# Reshaping a nanobody against a phage coil-containing protein

The target, a coil-containing protein from unclassified Caudoviricetes: MKIKPAIRTEKEIEQIVAGVGGTWVKARNARKKLTDWSNALLEEEINLQRSMIRKSRADGAKEGDLRCHFAEITRLELQKL

The starting nanobody (VHH): QVQLVESGGGVVQAGGSLRLSCAASGSTSRDKMTAWYRQAPGNVRRLVAAISTLFNVANYEDSVRGRFTISRDNAENTVSLQMNSLKPEDTAIYYCNVLVIDDDGRITRSSWGQGTQVTVSS

The two are predicted to dock like this:
Amino acid sequence: MKIKPAIRTEKEIEQIVAGVGGTWVKARNARKKLTDWSNALLEEEINLQRSMIRKSRADGAKEGDLRCHFAEITRLELQKL
Amino acid sequence: QVQLVESGGGVVQAGGSLRLSCAASGSTSRDKMTAWYRQAPGNVRRLVAAISTLFNVANYEDSVRGRFTISRDNAENTVSLQMNSLKPEDTAIYYCNVLVIDDDGRITRSSWGQGTQVTVSS
Repeated sequence: MKIKPAIRTEKEIEQIVAGVGGTWVKARNARKKLTDWSNALLEEEINLQRSMIRKSRADGAKEGDLRCHFAEITRLELQKL
Repeated sequence: QVQLVESGGGVVQAGGSLRLSCAASGSTSRDKMTAWYRQAPGNVRRLVAAISTLFNVANYEDSVRGRFTISRDNAENTVSLQMNSLKPEDTAIYYCNVLVIDDDGRITRSSWGQGTQVTVSS
């Protein structure tokens, strides 16, 4: 099975793991890999939001204009497994 | 560092109700998200519900939507999870966790506590 890095829900991960076949160890390793990939991609998106906050402040943005970035960071962190 | 205490777990019959409570103290920040997680034996810890102070938005796992209600009491610095229509599959250790987001968007997550056991018998 060829599995690509992506942000995934727990349900999506378990569906993929159910299709892997093989031993309990293979299922465990696949689940960990999929979880780590999803969390790593979420962290990359969070870091992008942080960079946007820093750049916007340097450009003179008001703190009220940054609300969307903080909201997005919160939503992305909630998606981590 | 944020300190938290979970309480309110117990044993109930299917169809029953429990109210979990999470008391957290800590610094103020841009946003503070309080989340309830649960972990059944042999499974990973899963998000159940979360509420954000800044946005006052509650999010629920699909399996609990309509049955569980997350709420906060800013005066008492507590977050509660009202669990109604409990089912045996809700049996788990429930954990409260707090995420604090600073002015730079850095996230500090509380340590996991011991949790509070919820057992739903048929």

The site is helical. Target F70, A71, I73, T74 and L78 form a largely nonpolar patch, accompanied by basic R50, R54, R57 and R67 and acidic E10, E63 and E77. The starting binder meets it with all three CDR loops and with framework residues R46 and L47.

All structures and binding changes here are computed, reflecting a model's assessment of each variant's interface rather than any measurement. Every design mutates the binder of the best design so far and is compared with it. Numbering is sequential along each chain and follows no antibody scheme.

## Design 1

What happens with R30D in CDR1 plus I101F and I107V in CDR3?

Prediction: The effect is strongly negative, and the binder cannot be placed reliably. R30 had paired with target E63, which aspartate could repel, while the isoleucines covered target F70, I73, T74 and E77. Any of the three mutations could be responsible.

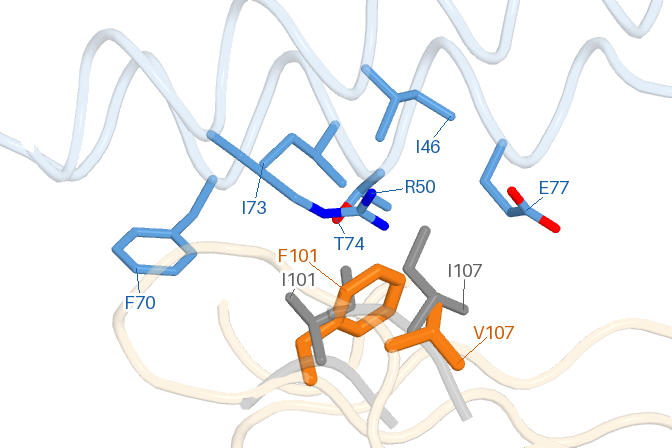
I101F and I107V overlaid on the earlier pose near target F70, I73, T74 and E77, with old side chains gray, new ones orange and target residues blue. Throughout, dashed lines are the polar contacts of just the one model drawn; a bond that most other predictions lack is treated as absent in the text.

## Design 2

How do R30K in CDR1 and I107L in CDR3 fare?

Prediction: They have a negative effect. L107 still rests against target I73 and E77, but K30 loses arginine's salt bridge to target E63 and its packing on F70. Positive charge alone may not replace arginine's reach and flat end group.

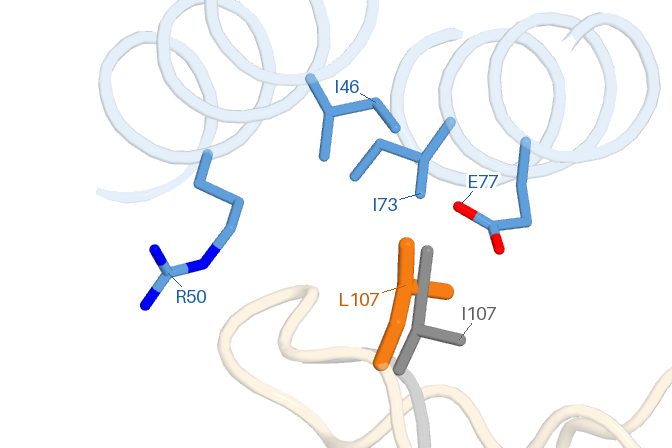
I107L beside target I73 and E77.

## Design 3

What follows from L99Q, D102Q and D104S, all in CDR3?

Prediction: A large negative effect, with no dependable pose. L99 had leaned on target E77, D102 only grazed target F70, and D104 formed a salt bridge with target R57. Losing that charge pair is one plausible cause.

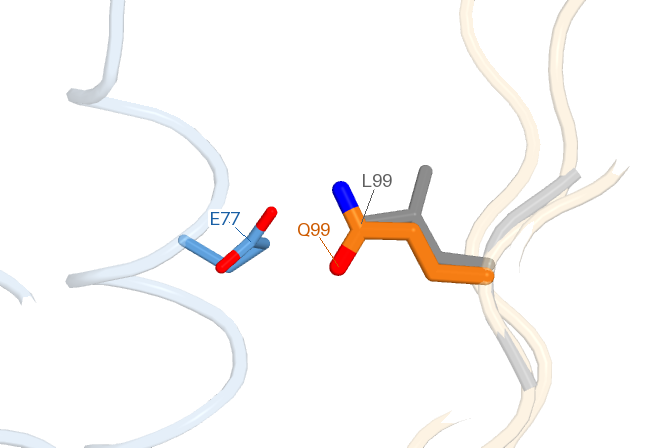
L99Q overlaid on the earlier pose, next to target E77.

## Design 4

What do A50M in CDR2 and R106Q in CDR3 do?

Prediction: Their effect is sharply negative, leaving the binder's position uncertain. A50 had sat against target L78, where methionine may be too long. R106 had only brushed target R50, though its mutation cannot be ruled out.

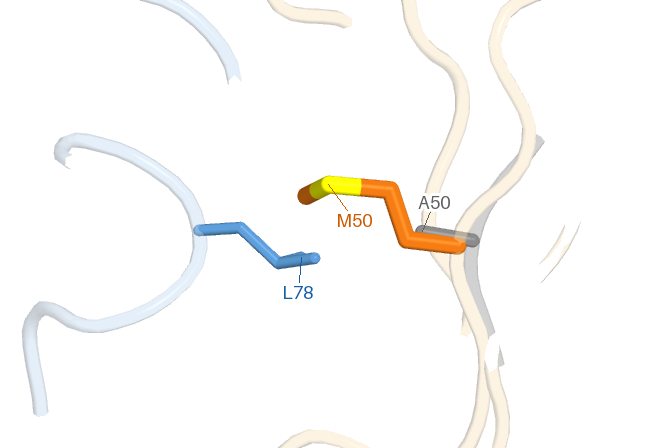
A50M overlaid on the earlier pose, facing target L78.

## Design 5

How does the design respond to G105D and R109K in CDR3?

Prediction: The effect is strongly negative, and no clear pose emerges. G105 had lain close to target R50, F70 and I73, perhaps with little room for a side chain. Lysine keeps the charge of R109 but may not reproduce its salt bridge to target E77.

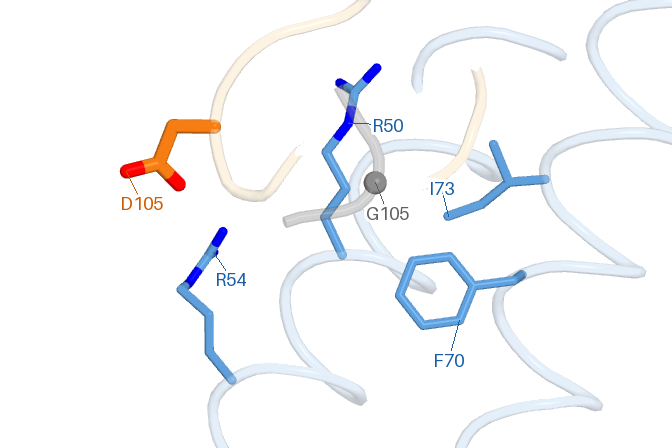
G105D overlaid on the earlier pose, among target R50, R54, F70 and I73.

## Design 6

What about D102S with R109V in the same loop?

Prediction: This pair has a large negative effect and no reliable placement. D102 had made only glancing contact with target F70, so the likelier cause is valine's inability to pair with target E77.

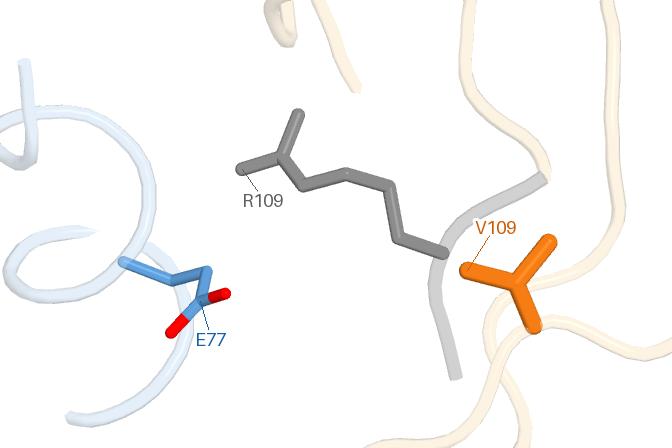
R109V with target E77.

## Design 7

What results from R106K and R109G in CDR3?

Prediction: A strongly negative effect, with the pose unresolved. Lysine preserves the charge near target R50, whereas glycine removes the partner of target E77 and may loosen the loop. Three different R109 replacements now suggest that this bridge matters here, although none comes alone.

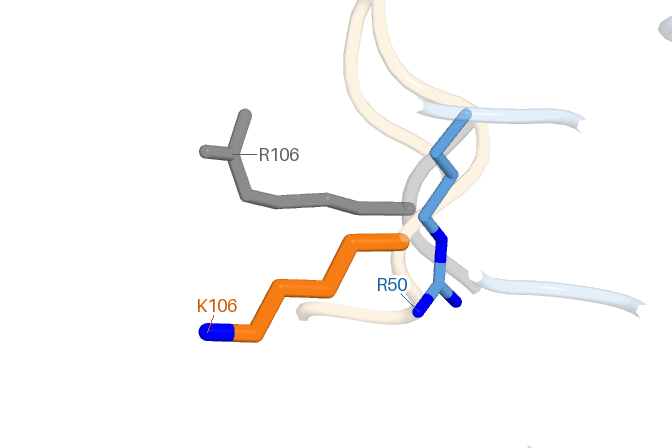
R106K with target R50.

## Design 8

How does R106K fare alongside A50V in CDR2?

Prediction: The effect is about neutral, so the starting design stays. V50 keeps the contact with target L78, K106 skims target R50, and binder F55 gains packing on target T74. This tolerance points to R109G as the problem in design 7.

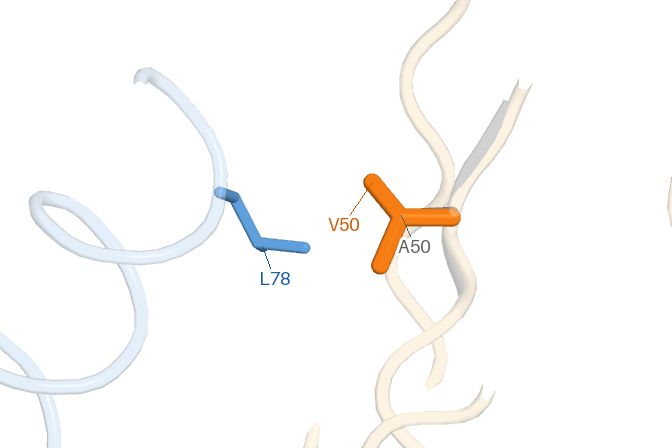
A50V against target L78, with the old binder overlaid on the new pose.

## Design 9

What if CDR1 takes R30L, D31Y and M33H together?

Prediction: The effect is heavily negative, and the complex has no trustworthy arrangement. Leucine cannot form the salt bridge to target E63, tyrosine replaces a small hydrogen-bond partner of target T74, and histidine brings polarity where methionine touched target T74 and L78. Their contributions cannot be separated.

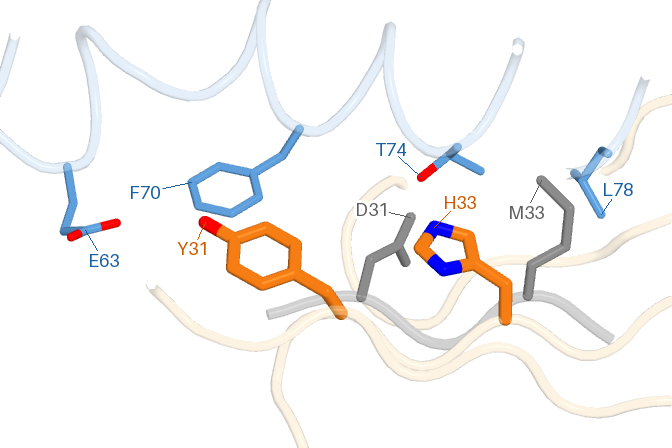
M33H and D31Y with target E63, F70, T74 and L78.

## Design 10

What do M33I in CDR1 and D103S in CDR3 do?

Prediction: The effect is positive, and both are carried forward in the best design so far. I33 touches target T74 but no longer L78. S103 keeps the hydrogen bond to target R57, a backbone interaction that need not require an acidic side chain. These contacts do not clearly explain the gain.

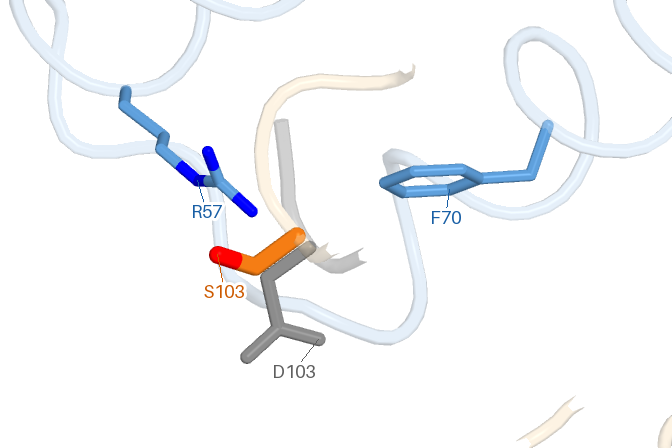
D103S near target R57 and F70.

## Design 11

How do I101P and I107T in CDR3 change things?

Prediction: Their effect is roughly neutral, and neither is kept. The binder adopts a different pose: P101 meets target R50 instead of F70 and T74, while T107 leaves target I73 and E77 to graze E43, I46 and R50. A similar outcome therefore does not show that the original pose tolerates these mutations.

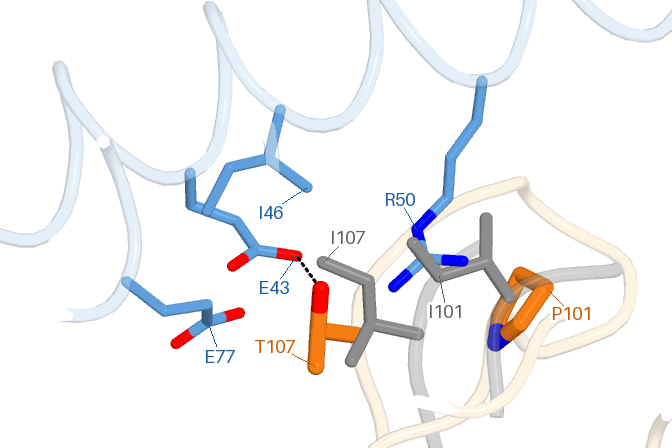
I107T and I101P with target E43, I46, R50 and E77, the old binder overlaid on the new pose.

## Design 12

What comes of D31N in CDR1 with S52F in CDR2?

Prediction: A large negative effect. Neither position has a steady contact in the best design so far; now F52 lies against target F70 and N31 brushes it. However, L99 and R109 lose target E77, and I107 loses target I73. The new ring seems to gain its place at CDR3's expense.

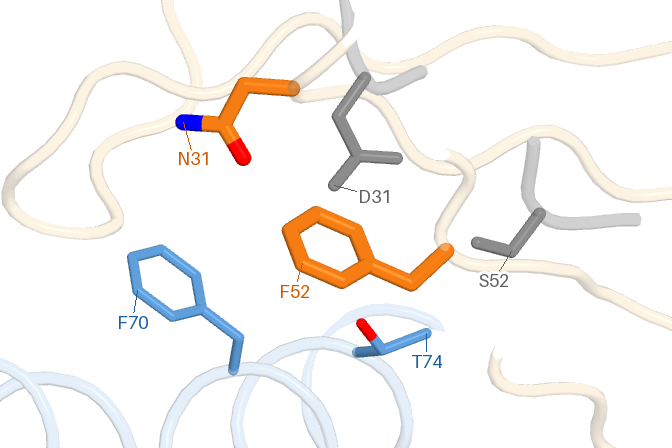
S52F and D31N near target F70 and T74.

## Design 13

What if D31N is paired with D104K in CDR3?

Prediction: The effect is strongly negative, with no convincing pose. D104 had made a salt bridge to target R57 and a backbone hydrogen bond to target R50. Lysine probably faces repulsion among these arginines.

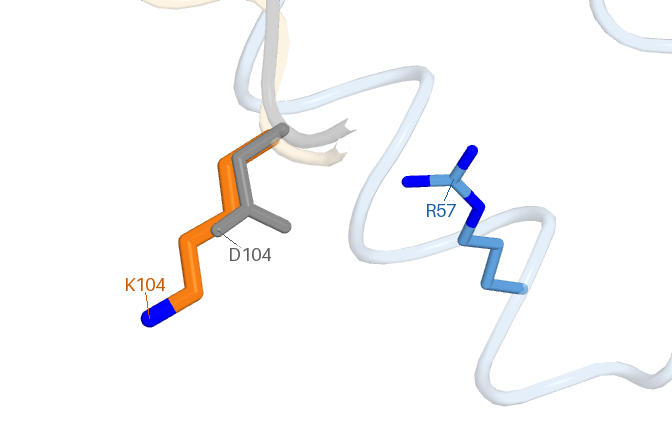
D104K with target R57.

## Design 14

How do D31N and S52F fare with I101L in CDR3?

Prediction: Together they have a positive effect, and all three join the best design so far. F52 and L101 both pack against target F70, which N31 grazes, and position 101 gives up target T74. Binder I33, F55 and N59 gain contacts with target E77, E63 and L78, respectively, while L99 and I107 lose their packing on target E77 and I73, and D104 loses its bridge to target R57.

Only I101L separates this from design 12, so it makes the difference in this background. Leucine branches farther from the backbone than isoleucine, which may let it share target F70 with F52.

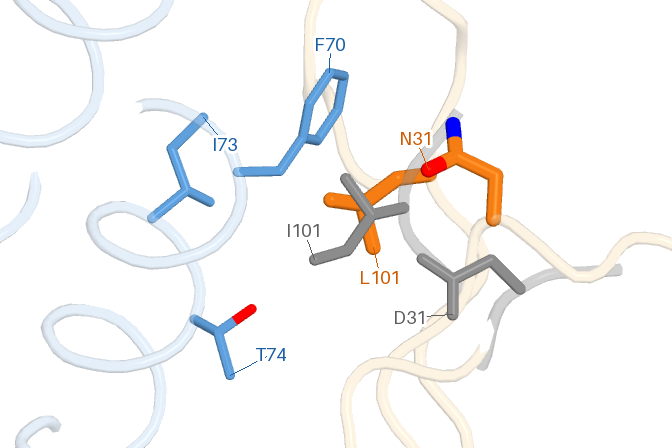
I101L and D31N around target F70, I73 and T74.

## Design 15

What happens with F55L and N59P in CDR2 plus D104Y in CDR3?

Prediction: The effect is negative. L55 keeps target R67 and meets A71, but gives up E63 and F70. P59 hardly reaches target L78, and I33 loses target E77. Y104 lies along target R54 and R57 without offering a countercharge. Thinner CDR2 packing is a plausible cause.

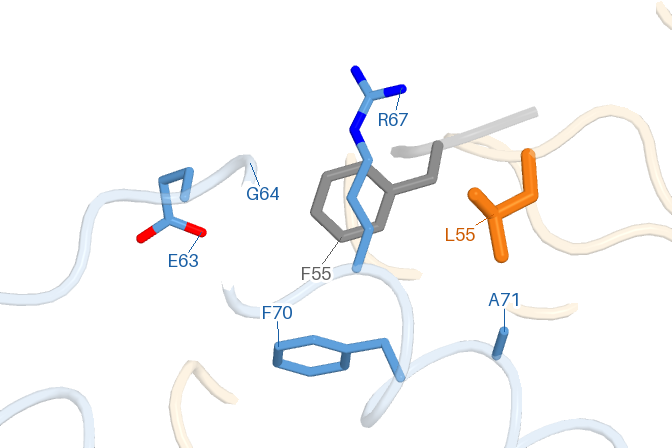
F55L among target E63, R67, F70 and A71.

## Design 16

What do I33L in CDR1 and L54F in CDR2 bring?

Prediction: A negative effect. L33 retains target T74 and E77, while F54 loses leucine's faint contact with target E63. Such small contact changes leave the decline unexplained.

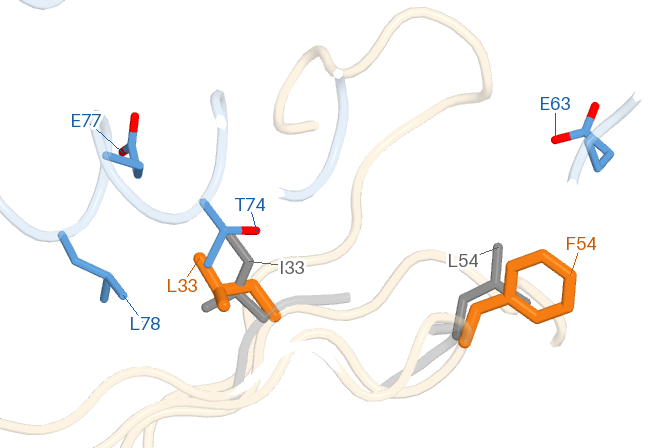
I33L and L54F with target E63, T74, E77 and L78.

## Design 17

How does the design respond to F55Y in CDR2 and I107M in CDR3?

Prediction: The effect is sharply negative, and the binding pose becomes uncertain. F55 had nestled among target E63, R67 and F70, where an added hydroxyl may not fit. Flexible methionine may also be a poor substitute for isoleucine against target E77.

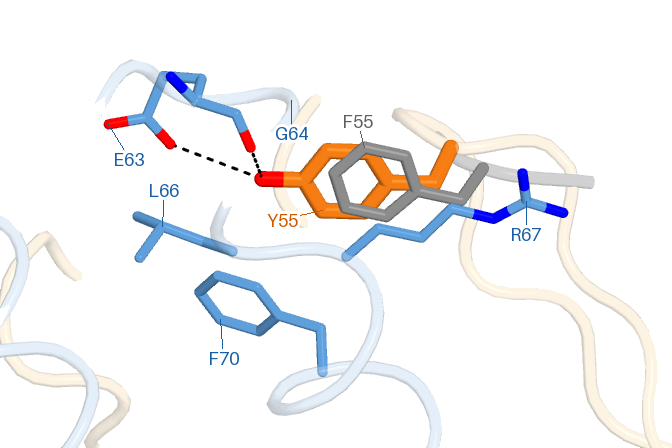
F55Y with target E63, G64, L66, R67 and F70.

## Design 18

What results from V57I in CDR2 with R106K in CDR3?

Prediction: The effect is positive, making this the best design so far. I57 keeps target A71 and, one carbon larger, also reaches R67. K106 still packs against target R50 but avoids arginine's close approach to the like-charged target R54. F55 adds target G64, and D104 regains its bridge to target R57. Fuller packing, less repulsion or both could explain the gain.

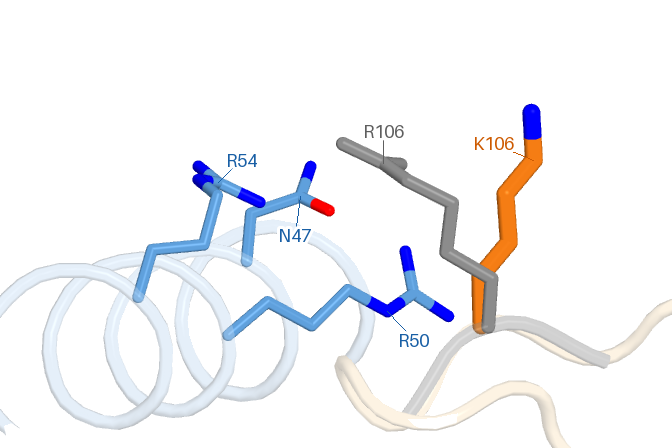
R106K near target N47, R50 and R54.

## Design 19

What follows from I33T, I57Y and D104R, one in each CDR?

Prediction: A large negative effect. T33 keeps target T74 but loses E77, and Y57 leaves target R67 and A71. R104 cannot pair with target R57 and only skims the basic patch, which probably repels it. Elsewhere, F52 shifts from target F70 to T74, and A50 and L54 lose their packing, although F55 and L99 gain some.

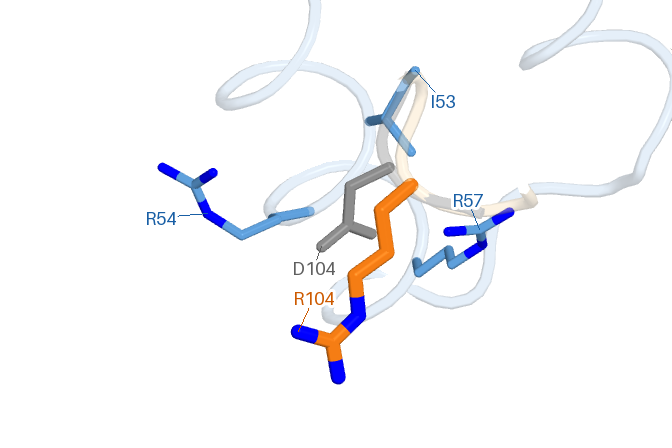
D104R near target I53, R54 and R57.

## The resulting nanobody

Design 18 is the best overall, carrying D31N, M33I, S52F, V57I, I101L, D103S and R106K. Their combined predicted effect relative to the start is strongly positive, and the interface is modelled with confidence.

Its sequence: QVQLVESGGGVVQAGGSLRLSCAASGSTSRNKITAWYRQAPGNVRRLVAAIFTLFNIANYEDSVRGRFTISRDNAENTVSLQMNSLKPEDTAIYYCNVLVLDSDGKITRSSWGQGTQVTVSS

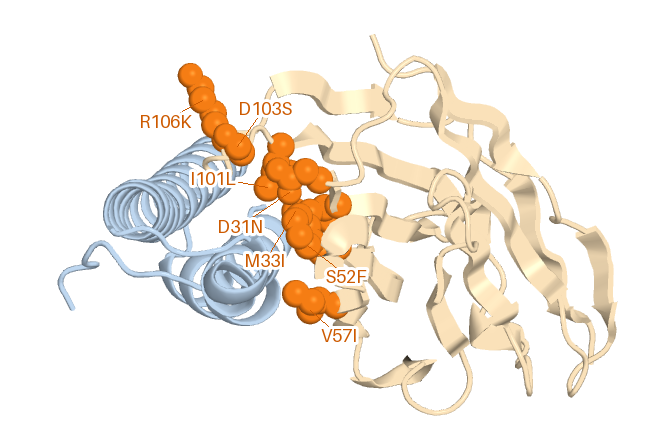
The whole final complex, with the target pale blue, the binder pale orange and side chains that differ from the start as orange spheres.

## What this target wants

The predictions favor closely fitted hydrophobic side chains around target F70, supplied by binder F52, F55 and L101. F52 appears to need leucine rather than isoleucine at 101. F55 also spans target E63, G64, L66 and R67, while I57 covers target R67 and A71. Binder I33 meets target T74 and, with I107, target E77; binder L47, A50 and N59 surround target L78.

At the target's arginines, the predictions favor an acidic binder residue 104 for target R57, backbone hydrogen bonds from binder S103 and G105, and possibly lysine at 106. Framework R46 supplies a further salt bridge to target E10.

The clearest thing to avoid is positive charge at binder position 104. Designs replacing F55 also fare worse, as do those replacing R30 or R109 in the starting binder, although neither arginine is among the final contacts. All these mutations come with others, so each warning is an inference about predicted binding.